# Editing a minibinder against a cytochrome b5 domain protein

The surface this binder covers is a patch where helices bearing aromatic side chains meet loops rich in serine and lysine. It belongs to a cytochrome b5 heme-binding domain-containing protein from Wickerhamomyces.

Target sequence: MTEQETSHTTTDSSSNSNSKFTPKIPVKLNPPDFTTKFSKTELLQYNGKSPEVDYKRYIAIKNHIFDVTSNEQMYGDGKSYSVFCGYDCSRALGLSSLKKQDIVDKCGQFDDYTERQWKVLNDWYLFFEKRYNIVGVLQDDTK

Starting binder, 63 residues: MTEKEYLKQLFRIIKEIAENGGDDEEIIAAKMFIESAVQNSKKISKKDKKEILKALAKLAKAQ

Here is the predicted structure of the unmutated complex.
Amino acid sequence: MTEQETSHTTTDSSSNSNSKFTPKIPVKLNPPDFTTKFSKTELLQYNGKSPEVDYKRYIAIKNHIFDVTSNEQMYGDGKSYSVFCGYDCSRALGLSSLKKQDIVDKCGQFDDYTERQWKVLNDWYLFFEKRYNIVGVLQDDTK
Amino acid sequence: MTEKEYLKQLFRIIKEIAENGGDDEEIIAAKMFIESAVQNSKKISKKDKKEILKALAKLAKAQ
């Protein structure tokens, strides 16, 4: 019987995860909204170009929807990452791809993912989680 | 989109930060994206991989 389970601090494990993705300037975040549901069709409006939603920019990652509206320097019109706004980008982020086929055509397909690509996707989720409000969850358009 | 066009988009990420004076957050995101793209790509030549990683390293030092 090994009774040497002392209450060591677990800060090293937490610190490694948090320090890798912790913003340099603290970000004040609202509590995440896990109850408001968006379809992929509804999400399309949040591409920064729709007055009906006040020009908001949303990106879905791992079924959580992140509001990136305030970061025009990264996601604004004409910026390289603006192509993600309005879409579920899980597949594209794990592949490190800006290609429309990975954002739209093959959305939600992970058959060709390696363990490294899953780690890349999970790293992006942690990066976003620490910087942007979660404003809802993606509900599949499976009808 | 061709692989040459995709490679140009990756360099555009670097160019946008360099021209607009991007902050540390943009540089972190660019590193995550470009390093993973280089590691995942089977179609980007070794010469082009070296070139874009060199450009990324130069950008990160200039912040």

The binder's first helix lies along the target loops carrying K79, S80, Y81 and L98. Its second helix runs from the target's K24 and R131 across F127 and W124 to V120. Every structure and binding effect here is a computed estimate, not a measurement. Each mutant is built on, and compared with, the best design so far, called the current lead.

## R12K

What does R12K do to binding?

It is predicted to strengthen binding. In the binder's first helix, arginine only grazes the target's G78 and S80, whereas lysine hydrogen-bonds to the backbone of G78. The positive charge is kept, so the gain probably comes from a shorter side chain placing its tip better against the loop. The edit joins the current lead.

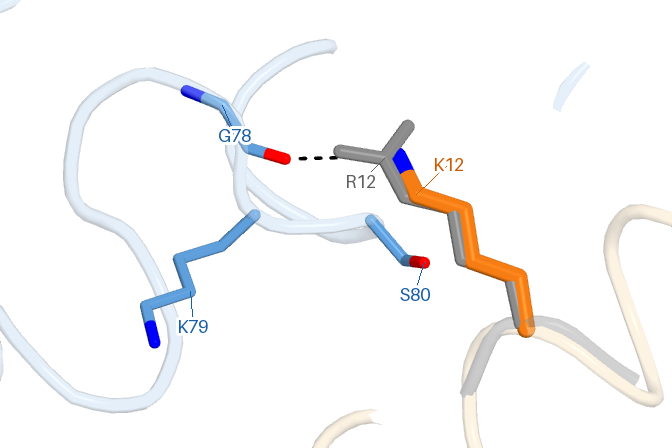
R12K beside the target's G78, K79 and S80, with the old side chain gray, the new one orange and target residues blue. Each close-up shows one of several predicted models, with close polar atoms joined by dashes; only those that persist from model to model count as bonds in the text.

## E16K

Assume E16K is introduced. Is binding predicted to drop?

Yes, steeply, and the mutant has no reliable modelled position on the target. The first-helix glutamate rests against the target's K79 and S80, hydrogen-bonding to both the side chain and backbone of S80. Lysine cannot accept such bonds and would bring positive charge near K79, which may explain the loss. E16 stays.

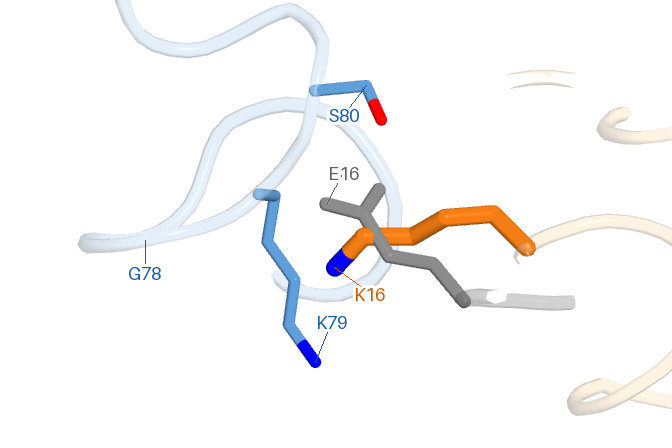
E16K with the target's G78, K79 and S80.

## D24Y

Would D24Y strengthen the binder's grip?

No, the predicted grip weakens. Early in the second helix, aspartate forms a salt bridge with the target's K24. Tyrosine still touches that lysine but has no charge to pair with it, and the ring seems a poor substitute. The current lead keeps D24.

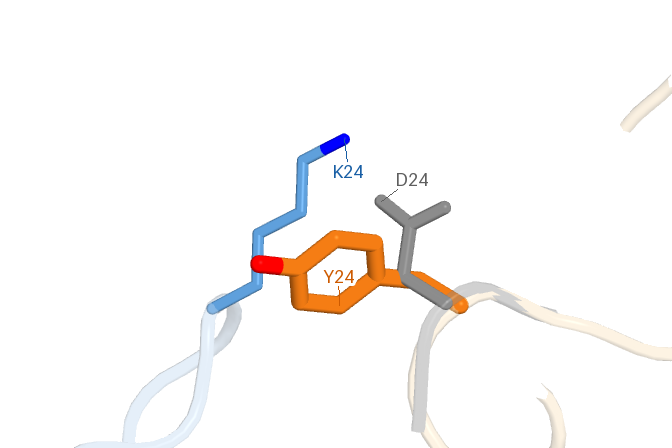
D24Y with the target's K24.

## S36T

Is S36T bad news for binding?

No, the prediction is neutral. This second-helix serine sits against the target's V120, and threonine keeps that contact while also touching the target's S96. Both side chains are small and carry a hydroxyl, and the extra methyl apparently fits without helping. The edit is not retained.

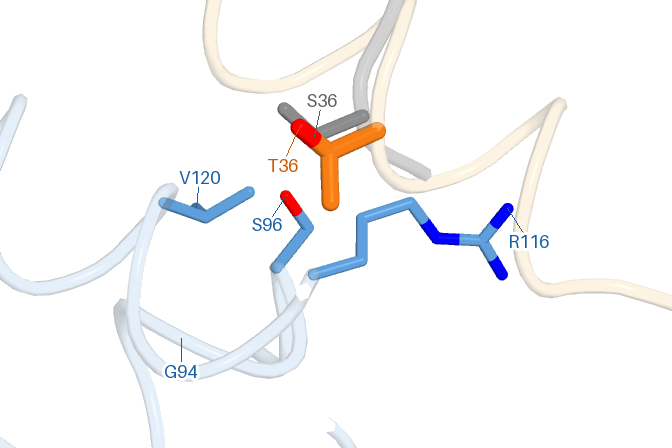
S36T among the target's G94, S96, R116 and V120.

## M32I

How does M32I affect recognition of the target?

Recognition is predicted to improve. In the middle of the second helix, isoleucine meets the same target residues as methionine: F21, D123, W124 and F127. Elsewhere, the binder's N20 gains contact with the target's Q73, and its I28 with F21. A stiffer, branched side chain may seat the helix better on this largely aromatic surface. The edit is carried forward.

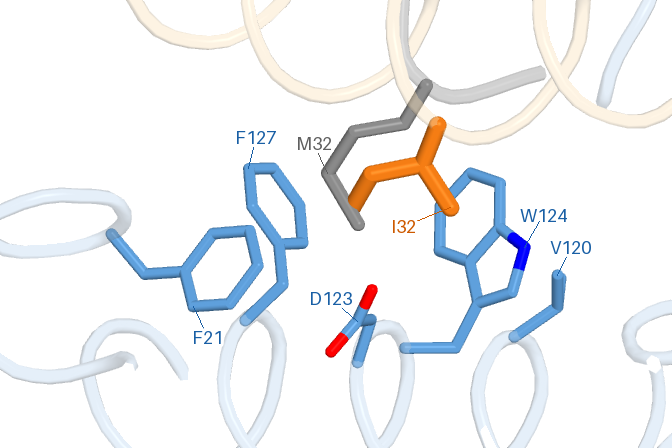
M32I among the target's F21, V120, D123, W124 and F127.

## E25Y

Is the E25Y mutant going to bind worse?

Yes, far worse by prediction, and its placement on the target is uncertain. In the current lead, this second-helix glutamate forms a salt bridge with the target's R131, hydrogen-bonds to N71 and Y132, and lies against M74 and F127. Tyrosine removes the charge and adds a bulky ring, and either could be responsible. The edit is discarded.

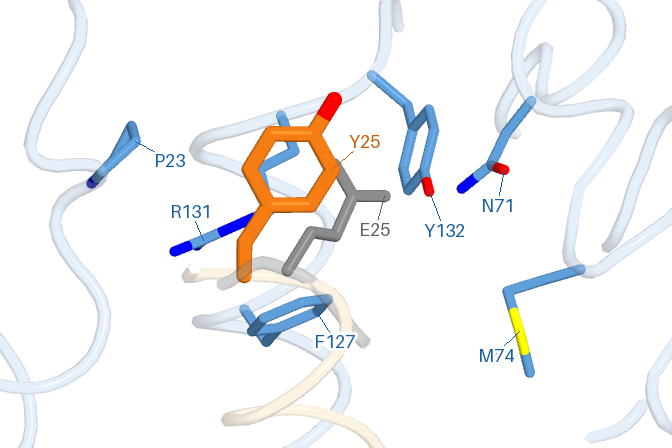
E25Y near the target's N71, M74, F127, R131 and Y132.

## N40Q

What does N40Q do to binding?

Nothing notable; predicted binding holds steady. Late in the second helix, asparagine only skims the target's G94, L95, R116 and Q117. The longer glutamine hydrogen-bonds to Q117 and the backbone of G94. Those bonds bring no clear benefit, perhaps because they merely replace bonds to water. The current lead is unchanged.

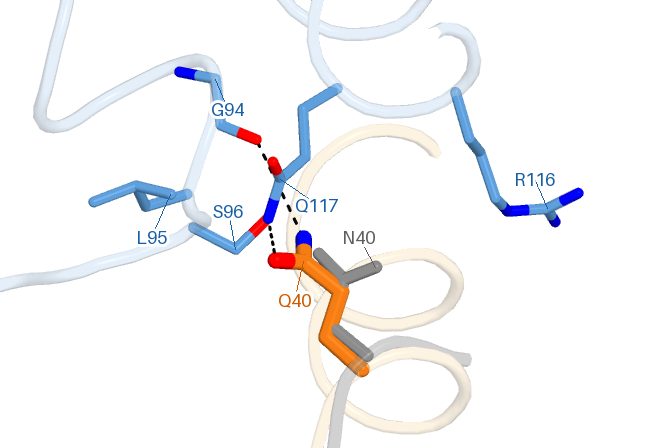
N40Q near the target's G94, L95, R116 and Q117.

## I13L

Assume I13L is introduced. Is binding predicted to drop?

Yes, it is predicted to fall. Both side chains reach from the first helix to the target's Y81, but in the mutant the binder's I28 loses touch with the target's F21. Leucine branches farther from the backbone than isoleucine, so it may subtly shift how the helices sit. I13 stays.

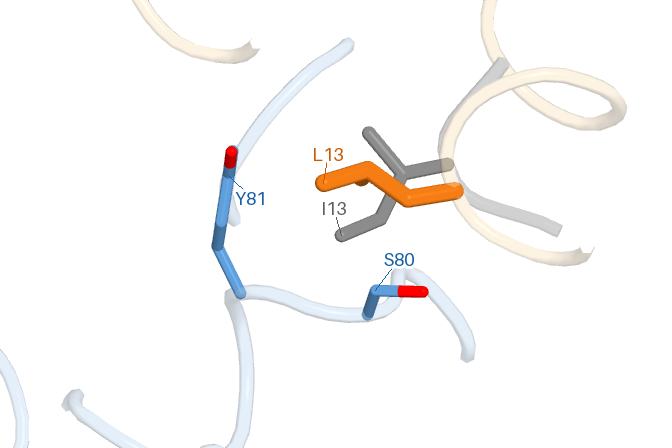
I13L beside the target's S80 and Y81.

## E26K

Would E26K strengthen the binder's grip?

No, the predicted grip weakens sharply. The second-helix glutamate touches the target's M74, while lysine touches Q73 as well, and the binder's A29 gains contact with Y81. However, the first helix loses the bond from K12 to the target's G78, along with the packing of E16 on S80 and N20 on Q73. Reversing the charge seems to unsettle the neighbouring helix. The edit is dropped.

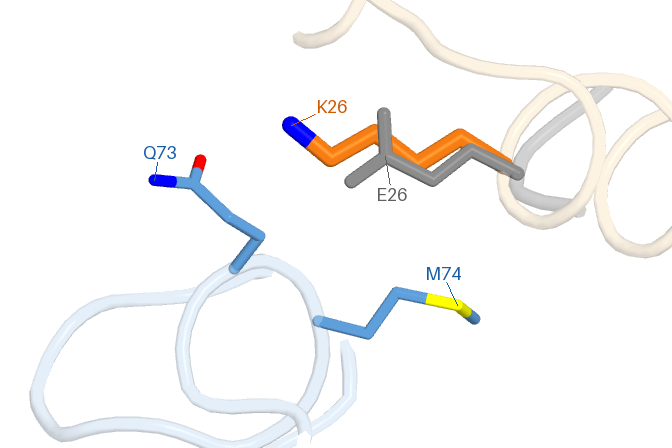
E26K beside the target's Q73 and M74.

## N40K

Is N40K bad news for binding?

No, binding is expected to stay level. Lysine trades asparagine's glancing contacts for packing against the target's L95. With glutamine also making little difference, this end of the second helix appears tolerant of different polar side chains, even a positive one. N40 remains.

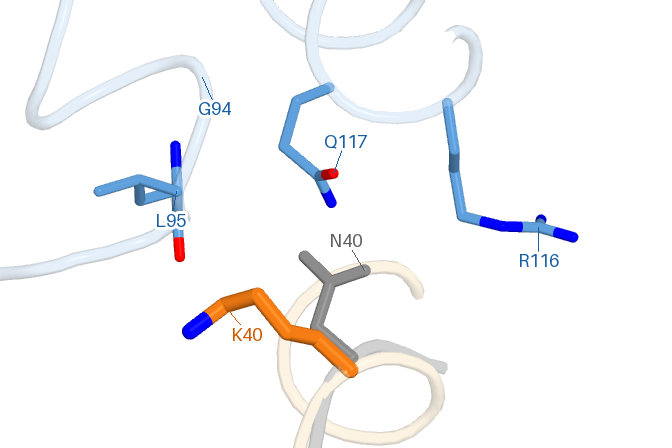
N40K near the target's G94, L95, R116 and Q117.

## E25D

How does E25D affect recognition of the target?

Predicted recognition improves. Aspartate keeps the salt bridge and packing with the target's R131, while giving up glutamate's hydrogen bonds to N71 and Y132 and its contact with M74 and F127. Taken with the tyrosine mutant, this suggests that the negative charge matters most. The contacts alone do not explain the gain, though a shorter side chain has less freedom to lose on binding. The edit joins the current lead.

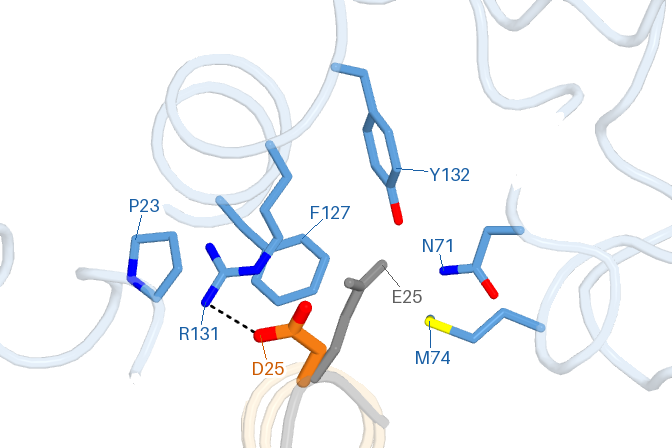
E25D near the target's N71, M74, F127, R131 and Y132.

## S36G

Is the S36G mutant going to bind worse?

Yes, it is predicted to bind worse. In the current lead, serine hydrogen-bonds to the target's S96 and rests on V120. Glycine hardly reaches either, although the backbone of the binder's A37 picks up a bond to S96. Since threonine is tolerated, the likely cost is the missing small side chain, together with glycine's tendency to loosen a helix. S36 stays.

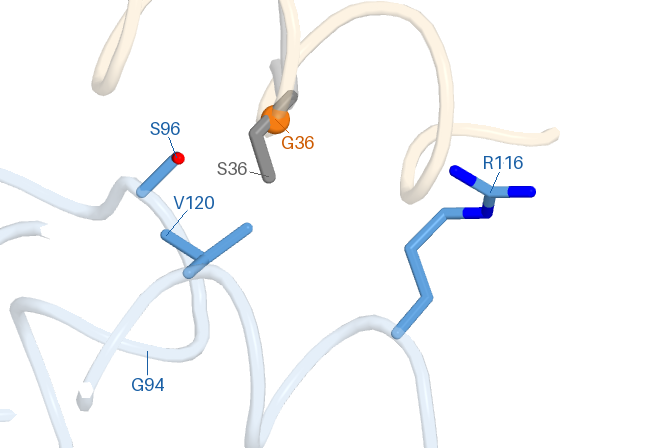
S36G among the target's G94, S96, R116 and V120.

## Q39A

What does Q39A do to binding?

Predicted binding hardly moves. Glutamine, late in the second helix, only brushes the target's R116, and alanine packs against that same arginine. The long polar side chain seems to contribute little here. The edit is not carried forward.

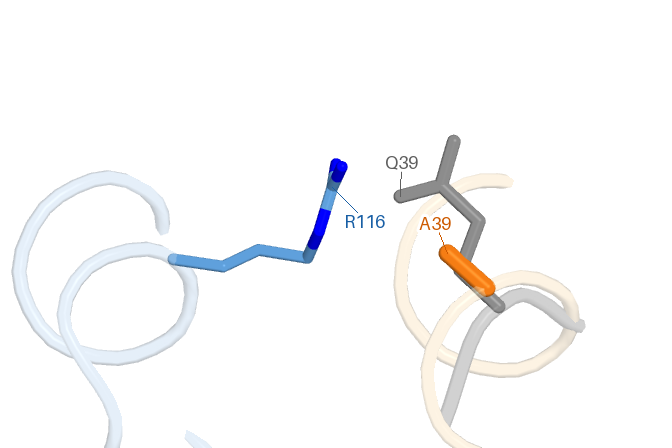
Q39A beside the target's R116.

## N20S

Assume N20S is introduced. Is binding predicted to drop?

No, it is predicted to stay about level. At the end of the first helix, either small polar residue touches the target's Q73. The mutant also gains a hydrogen bond from the binder's E26 to Q73 and contact between its A29 and the target's Y81, without evident benefit. The current lead keeps N20.

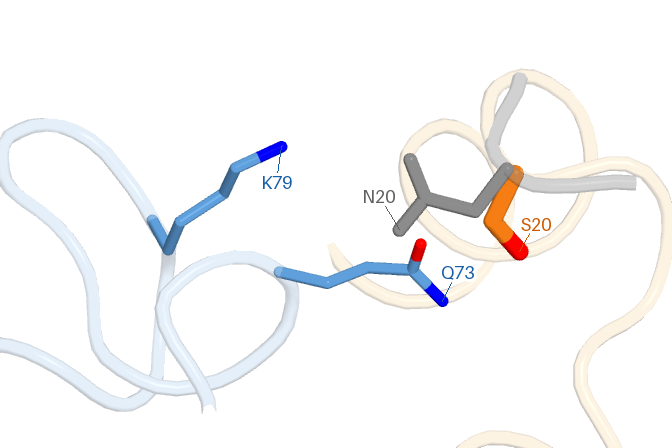
N20S near the target's Q73 and K79.

## F33I

Would F33I strengthen the binder's grip?

No, the modelled grip is much weaker. This second-helix phenylalanine nestles among the target's Y81, S96, S97, L98 and W124, with a backbone hydrogen bond to S96. Isoleucine loses that bond and the contacts with S97 and L98, and the binder's Q9 also parts from L98. A smaller, branched side chain probably cannot span the pocket as the flat ring does. F33 stays.

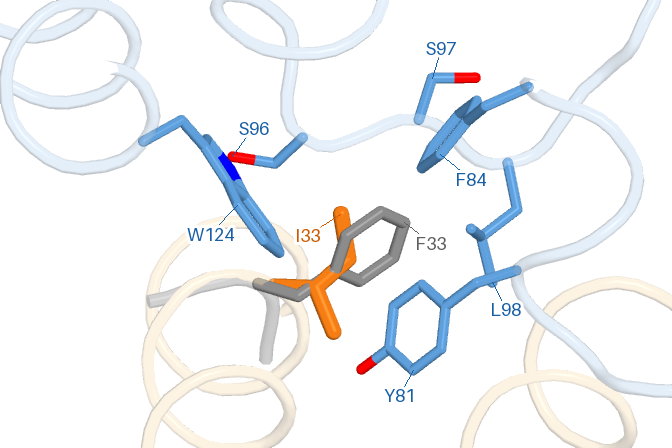
F33I among the target's Y81, F84, S96, S97, L98 and W124.

## I32V

Is I32V bad news for binding?

Yes, predicted binding suffers badly. Valine still touches the target's F21 and W124 but no longer reaches D123 or F127, and the binder's N20 loses Q73. Valine is branched like isoleucine but a carbon shorter. Set beside methionine, it suggests that reach is essential and that branching helps only when reach is preserved. I32 is kept.

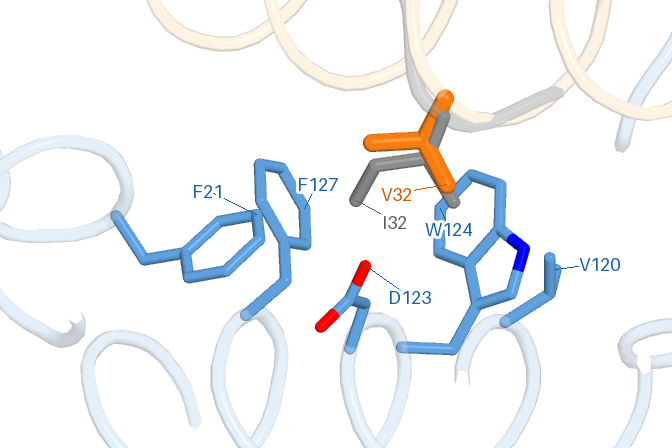
I32V among the target's F21, V120, D123, W124 and F127.

## F33Y

How does F33Y affect recognition of the target?

Recognition is predicted to suffer greatly. Tyrosine keeps the target's S96, L98 and W124 but loses Y81, S97 and the backbone bond to S96. The binder's Q9 also leaves L98, and its K12 loses the bond to G78. The added hydroxyl may be too bulky or too polar for the pocket, which, given the isoleucine result, seems closely matched to phenylalanine. The edit is discarded.

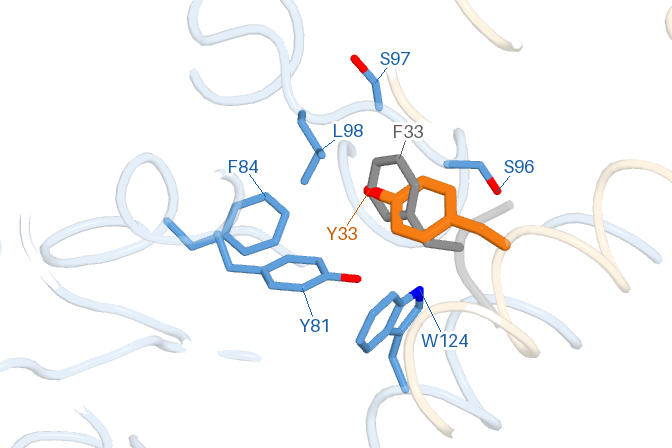
F33Y among the target's Y81, F84, S96, S97, L98 and W124.

## A29F

Is the A29F mutant going to bind worse?

Yes, much worse in the prediction. The second-helix alanine sits against the target's W124 and F127. Phenylalanine adds M74, Y81 and F128, and the binder's E26 gains a hydrogen bond to Q73. Yet the binder's K12 loses its bond to G78, and E16 no longer packs on K79 or S80. The ring may act as a wedge, lifting the first helix from the loop. A29 stays.

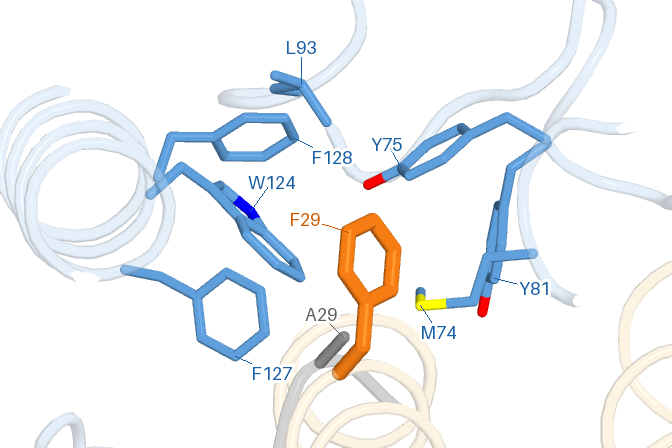
A29F among the target's M74, Y81, W124, F127 and F128.

## What this target wants from a binder

The best design carries R12K + E25D + M32I. It is predicted to bind far better than the starting binder, and its interface is modelled with confidence.

Final sequence: MTEKEYLKQLFKIIKEIAENGGDDDEIIAAKIFIESAVQNSKKISKKDKKEILKALAKLAKAQ

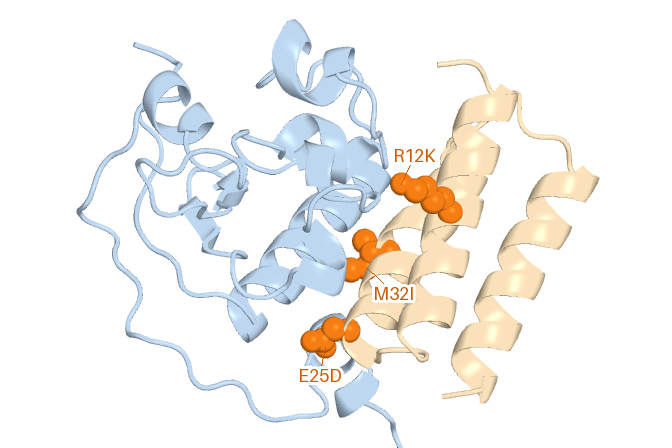
The final complex, with the target pale blue, the binder pale orange and side chains that differ from the start as orange spheres.

The predictions favor a closely fitted hydrophobic centre on the binder's second helix: phenylalanine at 33 between the target's Y81, L98 and W124, isoleucine at 32 reaching from F21 to F127, and a small alanine at 29. Nearby, they favor serine or threonine at 36 and isoleucine at 13.

Around that centre, they favor acidic binder residues: aspartate at 24 for the target's K24, aspartate at 25 for R131, glutamate at 16 for S80, and glutamate at 26 beside M74. Lysine is preferred to arginine at 12, where it reaches the backbone of the target's G78. Binder positions 20, 39 and 40 appear tolerant of the edits tried.

The predictions argue against replacing those acids with lysine or tyrosine, shortening I32, reshaping F33, filling position 29 with a ring or placing glycine at 36. Extra contacts at one position are a poor guide by themselves, and the favored designs keep both helices seated on the target.